The nanobody covers a surface of the target made of a helical stretch and the loops and short strand segments around it, with nonpolar side chains set among acidic and polar ones. The target is the putative protein ID483 (AF322013) of Bradyrhizobium japonicum, or possibly one domain of it.

Target sequence: MPKKAVKLPNGAVWASQKDAEAHFREIRDKFPPRNKIGPGPEFEDLLALLTLYDINWPAEESKIGSGVSYFETRINRTNGGRTIGFWVVRSDGTSLDFSFIKAIAWASRQS

Starting nanobody (VHH): DVQLVESGGGLVQPGGSLRLSCAASESISSWPFMAWYRQGPGEQRELVAVISKRGNTIYADSVKGRFTISRDNAKNMVYLLMSNLRPEDTAVYYCNRIAIIPWGQGTQVTVSS

Here is the predicted structure of the unmutated complex.
Amino acid sequence: MPKKAVKLPNGAVWASQKDAEAHFREIRDKFPPRNKIGPGPEFEDLLALLTLYDINWPAEESKIGSGVSYFETRINRTNGGRTIGFWVVRSDGTSLDFSFIKAIAWASRQS
Amino acid sequence: DVQLVESGGGLVQPGGSLRLSCAASESISSWPFMAWYRQGPGEQRELVAVISKRGNTIYADSVKGRFTISRDNAKNMVYLLMSNLRPEDTAVYYCNRIAIIPWGQGTQVTVSS
Repeated sequence: MPKKAVKLPNGAVWASQKDAEAHFREIRDKFPPRNKIGPGPEFEDLLALLTLYDINWPAEESKIGSGVSYFETRINRTNGGRTIGFWVVRSDGTSLDFSFIKAIAWASRQS
Repeated sequence: DVQLVESGGGLVQPGGSLRLSCAASESISSWPFMAWYRQGPGEQRELVAVISKRGNTIYADSVKGRFTISRDNAKNMVYLLMSNLRPEDTAVYYCNRIAIIPWGQGTQVTVSS
């Protein structure tokens, strides 16, 4: 079966989910925990991905919520391990994690 | 201070059409996204349509096929063409760049027979 391309509303395109995942992994590695991902190309890619993922969720469950201020990475400490994940910081100061893997899978199904 | 002024709302019968306008006080050409949100009675503000600076669009499923977002960067305008309106589209409509700037007053759309 042909691989499904991943297309984002900002014009970014990857031939496969694996390629898109590699791109967002590079962003995660470029911005270690406690570094803000503010305006710029990485911010635009994250915002495009999150917007596509979020638009059909109920408003109460929205990751965008009141609006996006910036993104960052954080260390998640769970049962014997640690992971680094993306977090969105909203305009009202609240924050939530989101999975770029799940968001990319969703984006692939929308193309 | 960036200001957004929404207009074009009104009372319309079910099945009718309206075109909303959003005037920005500064150039929008560099903004990656512009969006329309709506807030119905007793509800939270929800995202309904998004347009990128390249013109790519996304719609909430509830409005897909009925609403069209567009932008005119030369005029600093964003539009929402709403067709085949339903009573559940009744809301105050707002434009924003996904809430990075202050909200405007919005424009009321009422769909009623």

All structures and outcomes here come from computational modelling, and none has been tested in the laboratory. Residues are numbered sequentially along each chain, not by an antibody scheme.

At the start, the binder's CDR1 places Pro32 against target Glu44, and Phe33 against target Pro9, Asn10, Leu47 and Ala48. In CDR2, Val50 meets target Thr51, Ile58 lies on target Pro9, Leu52 and Ile55, and Ser52 and Asn56 hydrogen-bond to the target's Pro9 backbone. CDR3 contributes Ile98, against target Thr51 and Ile64. Each design is built on the current lead, initially this starting sequence, and compared with it.

The first design combines A99V and I100A in CDR3, and predicted binding is stronger. The binder's Ala99 and Ile100 only graze the target. Val99 now rests on target Phe43, while Ala100 fits against target Gly67 and Ser91 and forms a backbone hydrogen bond with target Val68. A smaller side chain at 100 may let the backbones approach, although the two mutations' contributions cannot be separated. Both carry forward in the current lead.

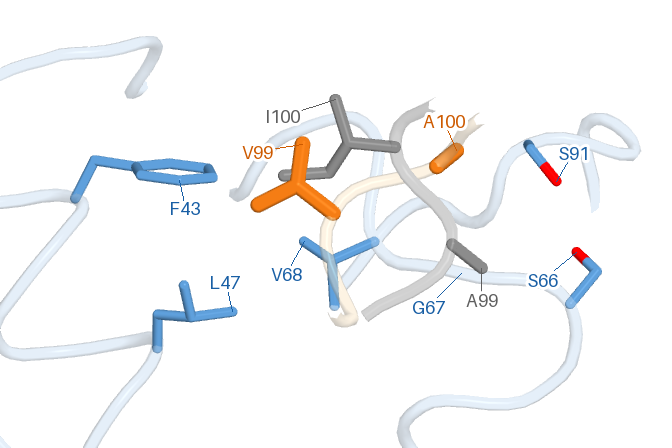
A99V and I100A near target Phe43, Gly67, Val68 and Ser91, with old side chains in gray, new ones in orange and target residues in blue. The close-ups each come from a single predicted structure, whose polar contacts are dashed; the text counts only contacts that most of the models share.

With V50E in CDR2, predicted binding is far weaker. The binder's Val50 sits against target Thr51, whereas the glutamate design has no reliable bound arrangement. A likely reason is that a carboxylate is costly to bury in this largely nonpolar spot.

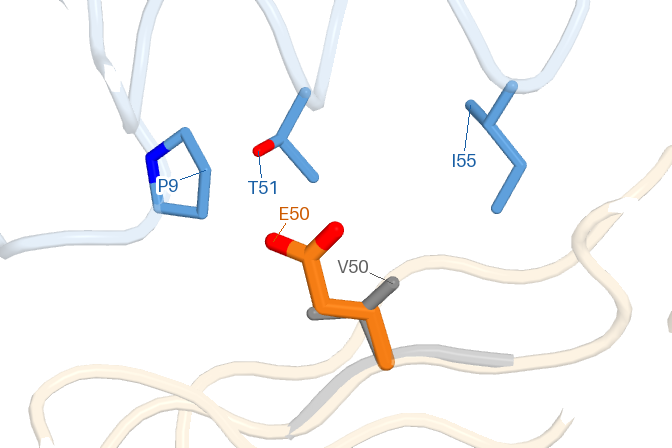
V50E, overlaid on the earlier design's pose, with target Pro9, Thr51 and Ile55.

V99Q leaves predicted binding about the same. Glutamine leans on target Phe43 just as valine does, so this CDR3 position appears to accept a longer, polar side chain. Elsewhere, the binder's framework Gln44 gains contact with target Glu60, and its Ala100 loses touch with target Ser91. The current lead keeps Val99.

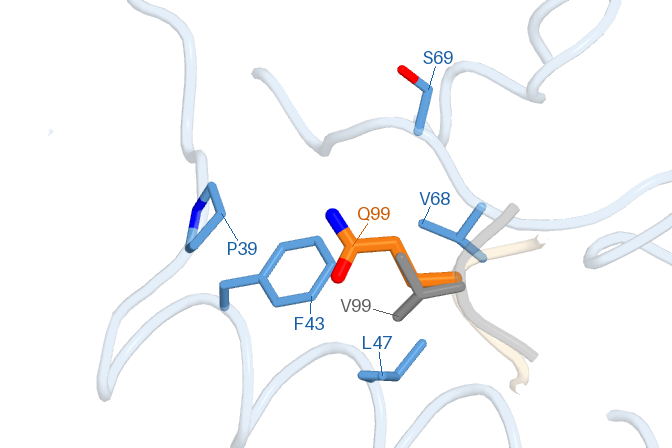
V99Q beside target Phe43, Leu47 and Val68.

Predicted binding weakens with S52D in CDR2. The binder's Ser52 hydrogen-bonds to the backbone of target Pro9, but aspartate only brushes that loop, and the bond from binder Asn56 to the same backbone also disappears. Aspartate cannot donate a hydrogen bond as serine does, and its charge may sit poorly near backbone oxygens.

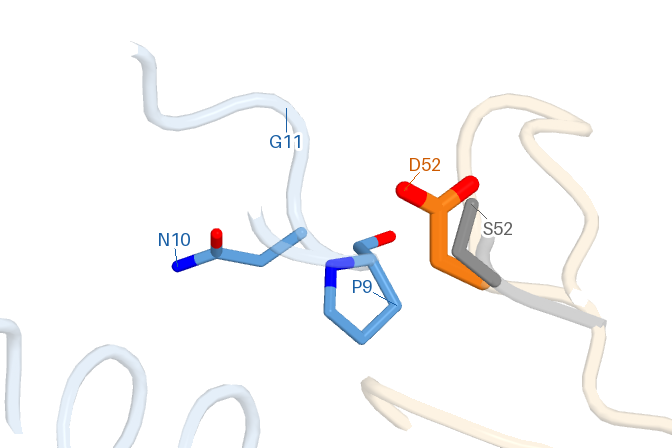
S52D next to target Pro9, Asn10 and Gly11.

Pairing F33K in CDR1 with I98Y in CDR3 makes predicted binding much weaker. In the current lead, Phe33 spans the target's Pro9 loop and helix, and Ile98 contacts target Thr51 and Ile64. The new design cannot be placed with confidence. Charge at the first site or bulk at the second could each be responsible.

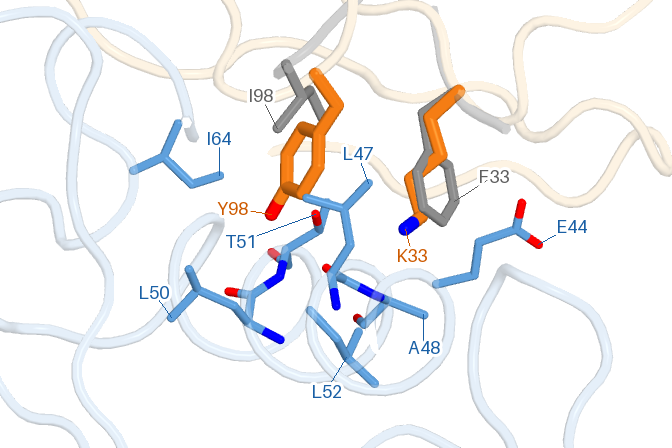
F33K and I98Y, superimposed on the earlier design's pose, among target Leu47, Ala48, Thr51 and Ile64.

The next design carries I58W in CDR2 and A100L in CDR3, and its predicted binding is far weaker. The binder's Ile58 nestles among target Pro9, Leu52 and Ile55, while Ala100 lies close to the target backbone at Gly67 and Val68. No dependable complex emerges with the larger residues. Crowding is plausible at either position, even though both replacements are hydrophobic.

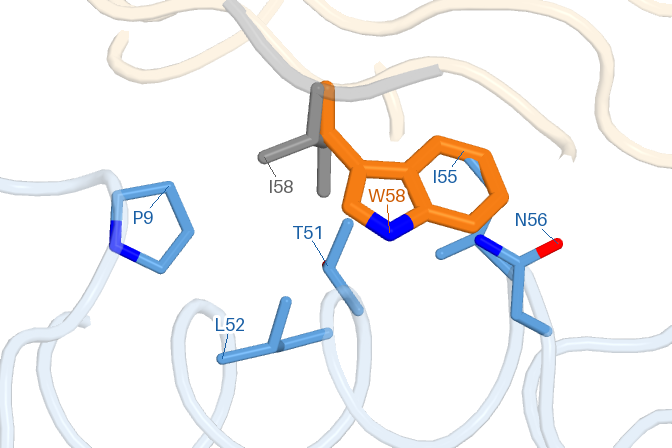
I58W, overlaid on the earlier design's pose, with target Pro9, Leu52 and Ile55.

F33H together with Y59R, in CDR1 and CDR2, weakens predicted binding sharply. His33 keeps phenylalanine's contacts with target Leu47 and Ala48 but loses those with Pro9 and Asn10. The binder's Tyr59 hydrogen-bonds through its backbone to target Asn56, whereas Arg59 hardly reaches the target. The smaller, more polar ring may bridge loop and helix poorly, but the arginine could share the blame.

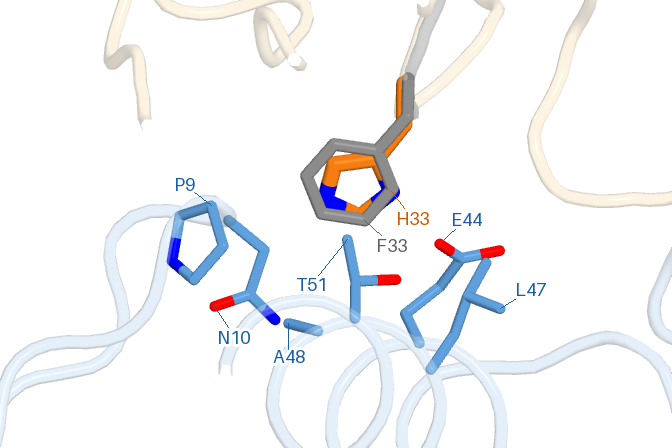
F33H with target Pro9, Asn10, Leu47 and Ala48.

For the CDR2 pair V50D and R54G, predicted binding is much weaker. The binder's Arg54 only skims target Asn10 and Gly11, while Val50 is in contact with Thr51, and the mutated design has no trustworthy pose. The result echoes V50E and fits a penalty for acid at 50, though glycine could also unsettle the loop.

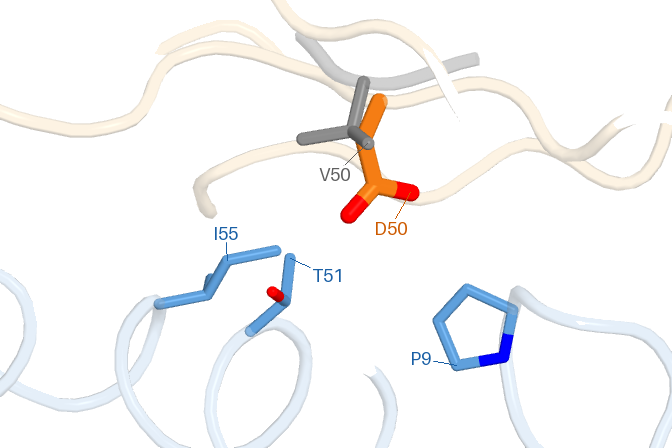
V50D near target Pro9, Thr51 and Ile55.

I98L in CDR3 gives stronger predicted binding. Leucine retains the contact with target Ile64 and the backbone hydrogen bond to target Val68, but lies against target Leu47 instead of Thr51. The binder's own Leu47, in the framework, also gains contact with target Asp54. Meanwhile, binder Ser52 and Asn56 lose their hydrogen bonds to target Pro9, and binder Ile58 leaves target Leu52. Since the two isomers differ only in branching, a better fit of shape seems to outweigh these losses. Leu98 joins the current lead.

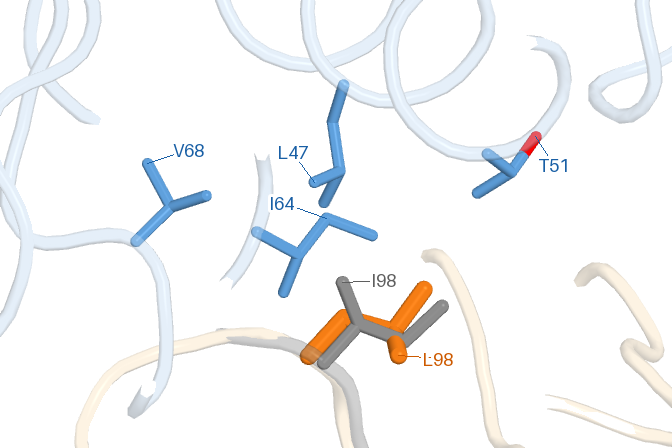
I98L among target Leu47, Thr51, Ile64 and Val68.

When F33R in CDR1 is combined with N56K in CDR2, predicted binding is far weaker. The binder's Asn56 now has only marginal contact with the target's Pro9 loop, while Phe33 still covers both loop and helix. The mutated design finds no convincing placement. Losing the phenyl ring is the more obvious suspect, but the lysine's effect is not isolated.

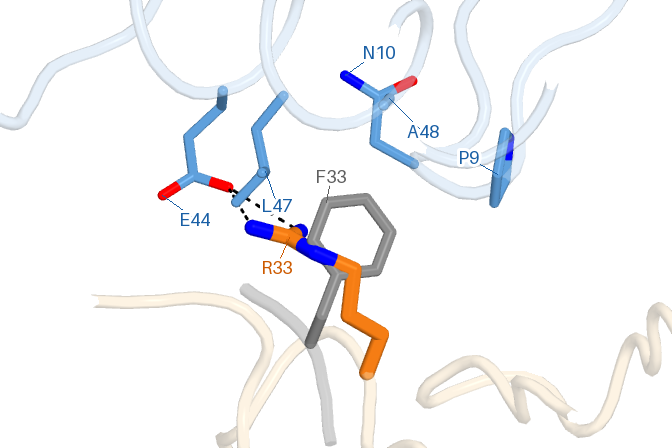
F33R with target Pro9, Asn10, Leu47 and Ala48.

L98W makes predicted binding far weaker. Where the binder's Leu98 fits between target Leu47 and Ile64, tryptophan yields no well-defined complex. Its rigid double ring is probably too large for the space beside the helix.

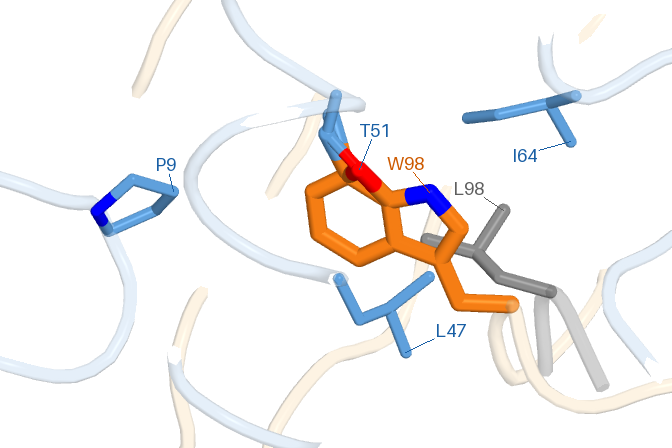
L98W near target Leu47, Thr51 and Ile64.

Predicted binding is weaker with P32H in CDR1. Histidine touches target Glu44 as proline does, but the salt bridge between binder Lys53 and Glu44, present in the current lead, is lost, along with the contact between binder Leu47 and target Asp54. Gains elsewhere, including the returning hydrogen bond from binder Ser52 to target Pro9, do not compensate. Proline's compact ring may hold CDR1 in a shape that lets the lysine reach its partner.

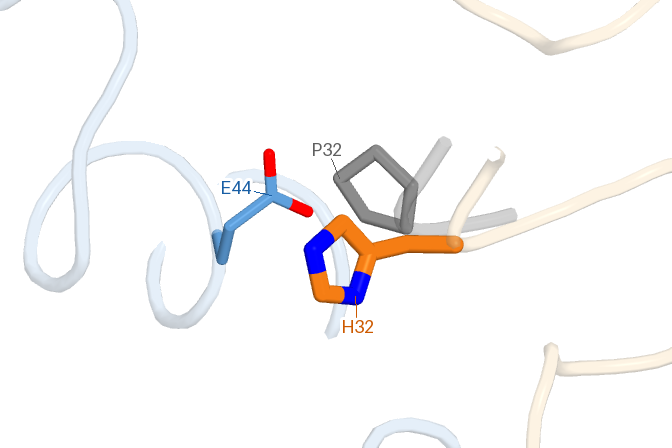
P32H against target Glu44.

A100S makes no real difference to predicted binding. Serine preserves the binder's backbone hydrogen bond with target Val68 and adds a side-chain bond to that same backbone, while alanine's contact with target Ser91 goes. Either small residue appears to suit this CDR3 position, and an added hydrogen bond need not bring a gain. Ala100 stays.

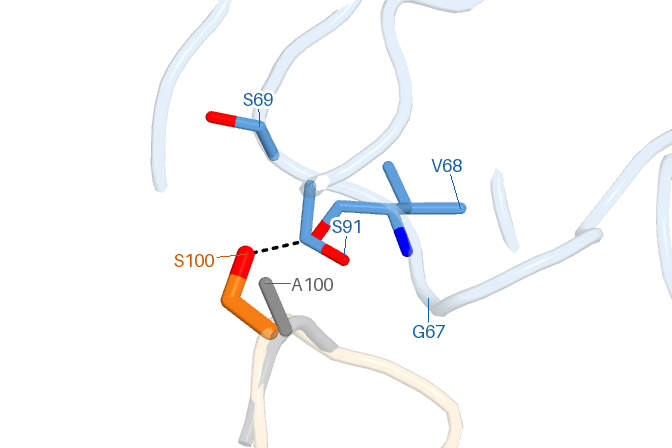
A100S alongside target Gly67, Val68, Ser69 and Ser91.

With L98T, predicted binding becomes much weaker. Threonine keeps the contact with target Ile64 and the backbone bond to Val68, but no longer reaches target Leu47. As with P32H, the binder loses its Lys53 salt bridge and its contact with target Asp54, while its Ser52 bond returns. A shorter, more polar side chain presumably leaves this hydrophobic space underfilled.

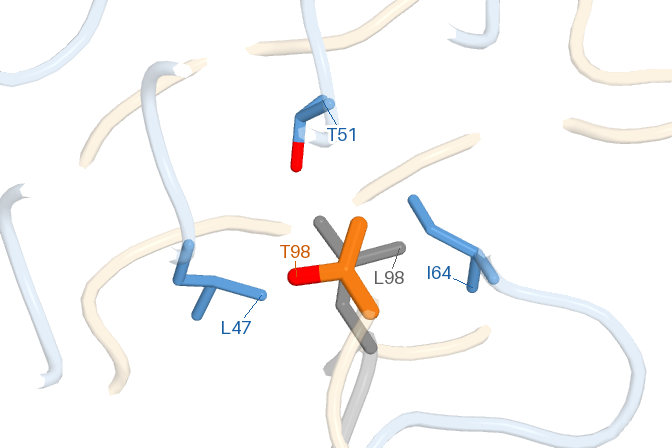
L98T with target Leu47, Thr51 and Ile64.

I101G in CDR3 strengthens predicted binding. Neither isoleucine nor glycine makes a lasting contact with the target here, so the effect seems indirect. Nearby, binder Ala100 gains contact with target Ser69, and framework Trp103 with target Ser66. Glycine may give the loop the freedom to settle closer to the target. Gly101 becomes part of the current lead.

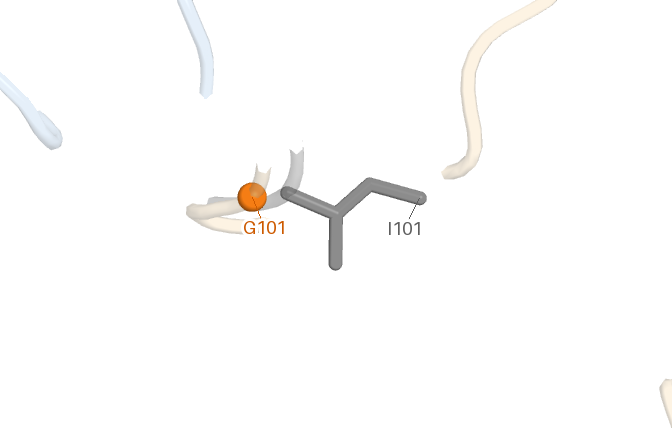
I101G, with no target residue close enough to be drawn.

Combining K53N in CDR2 with L98W in CDR3 leaves predicted binding far weaker. The binder gives up both the lysine that pairs with target Glu44 and the leucine between target Leu47 and Ile64, and its position becomes uncertain. L98W alone has a similar effect on the previous lead, so this design says little about the salt bridge's own worth.

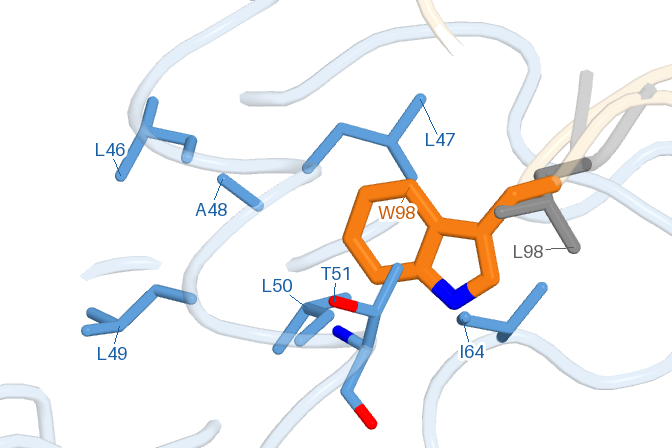
L98W, superimposed on the earlier design's pose, near target Leu47, Thr51 and Ile64.

The CDR2 mutations V50L and S52V together produce much weaker predicted binding. Leu50 keeps valine's contact with target Thr51 and extends to Pro9, and Val52 presses on Pro9 where serine only grazes it. However, binder Phe33 loses target Pro9, and binder Ile58 loses target Thr51. The added bulk, from either mutation or both, seems to displace neighbours that already fit well.

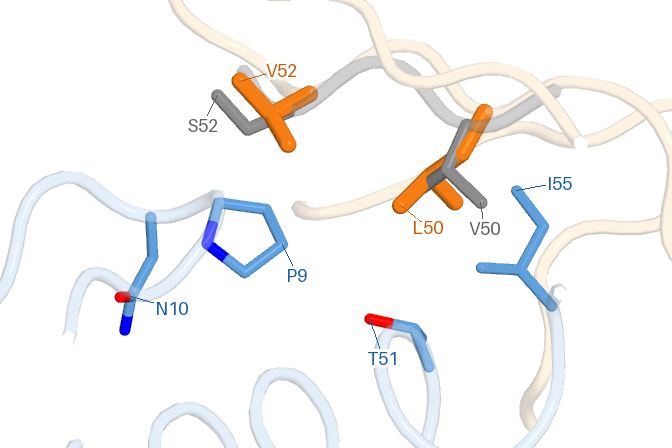
V50L and S52V with target Pro9, Asn10, Thr51 and Ile55.

Predicted binding is also far weaker for L98F. Phenylalanine keeps leucine's contacts with target Leu47, Ile64 and Val68 and adds Thr51, while binder Val50 loses its hold on that threonine. The contacts alone do not explain so large a drop, but a ring wedging the surfaces apart would be consistent with the tryptophan result.

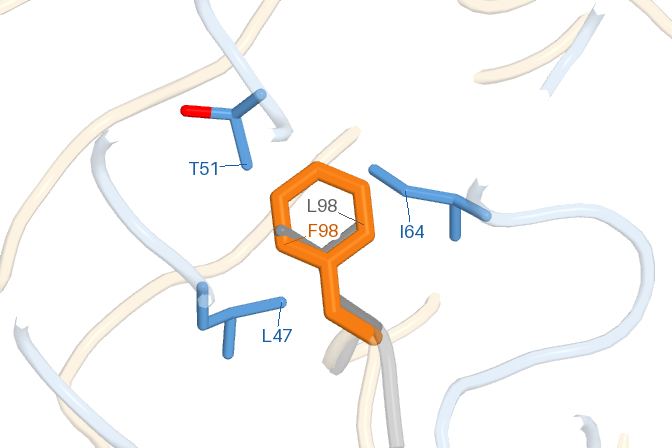
L98F among target Leu47, Thr51 and Ile64.

V99T leaves predicted binding essentially unchanged. Threonine has nearly the shape of valine and rests on the same target residue, Phe43. As with glutamine, polarity seems to be tolerated at this CDR3 position. Val99 is retained.

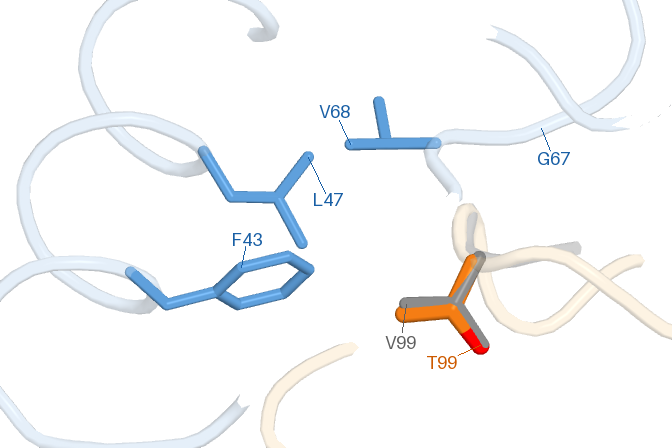
V99T beside target Phe43, Leu47, Gly67 and Val68.

The best design overall carries I98L, A99V, I100A and I101G, all in CDR3. Its interface is modelled with confidence, and its predicted binding is far stronger than that of the starting nanobody.

Final sequence: DVQLVESGGGLVQPGGSLRLSCAASESISSWPFMAWYRQGPGEQRELVAVISKRGNTIYADSVKGRFTISRDNAKNMVYLLMSNLRPEDTAVYYCNRLVAGPWGQGTQVTVSS

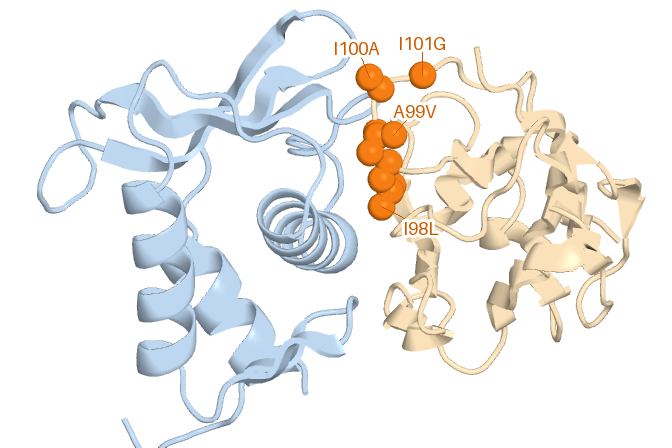
The whole final complex, with the target in pale blue, the binder in pale orange and side chains that differ from the start as orange spheres.

Against this target, the predictions favor a closely fitted hydrophobic centre. Binder position 98 is the clearest case, with leucine between target Leu47 and Ile64: isoleucine is less favorable, and threonine, phenylalanine and tryptophan much less so. Position 50 favors valine against target Thr51 over an acidic residue. Phe33, bridging the target's Pro9 loop and helix, and Ile58, on target Pro9, Thr51 and Ile55, are best kept, although their replacements are seen only alongside other mutations.

Along CDR3, the predictions favor backbone pairing with target Val68, a small alanine or serine at binder position 100, and glycine at 101. Position 99 meets target Phe43 about equally well with valine, threonine or glutamine. Around the centre, the favored design keeps Pro32 and the Lys53 salt bridge at target Glu44, serine at 52, and framework contacts from Leu47 to target Asp54 and Ile55 and from Trp103 to target Ser66. The changes to avoid are acids at 50 or 52, charge in place of Phe33, and extra bulk in the centre, even when it adds contacts.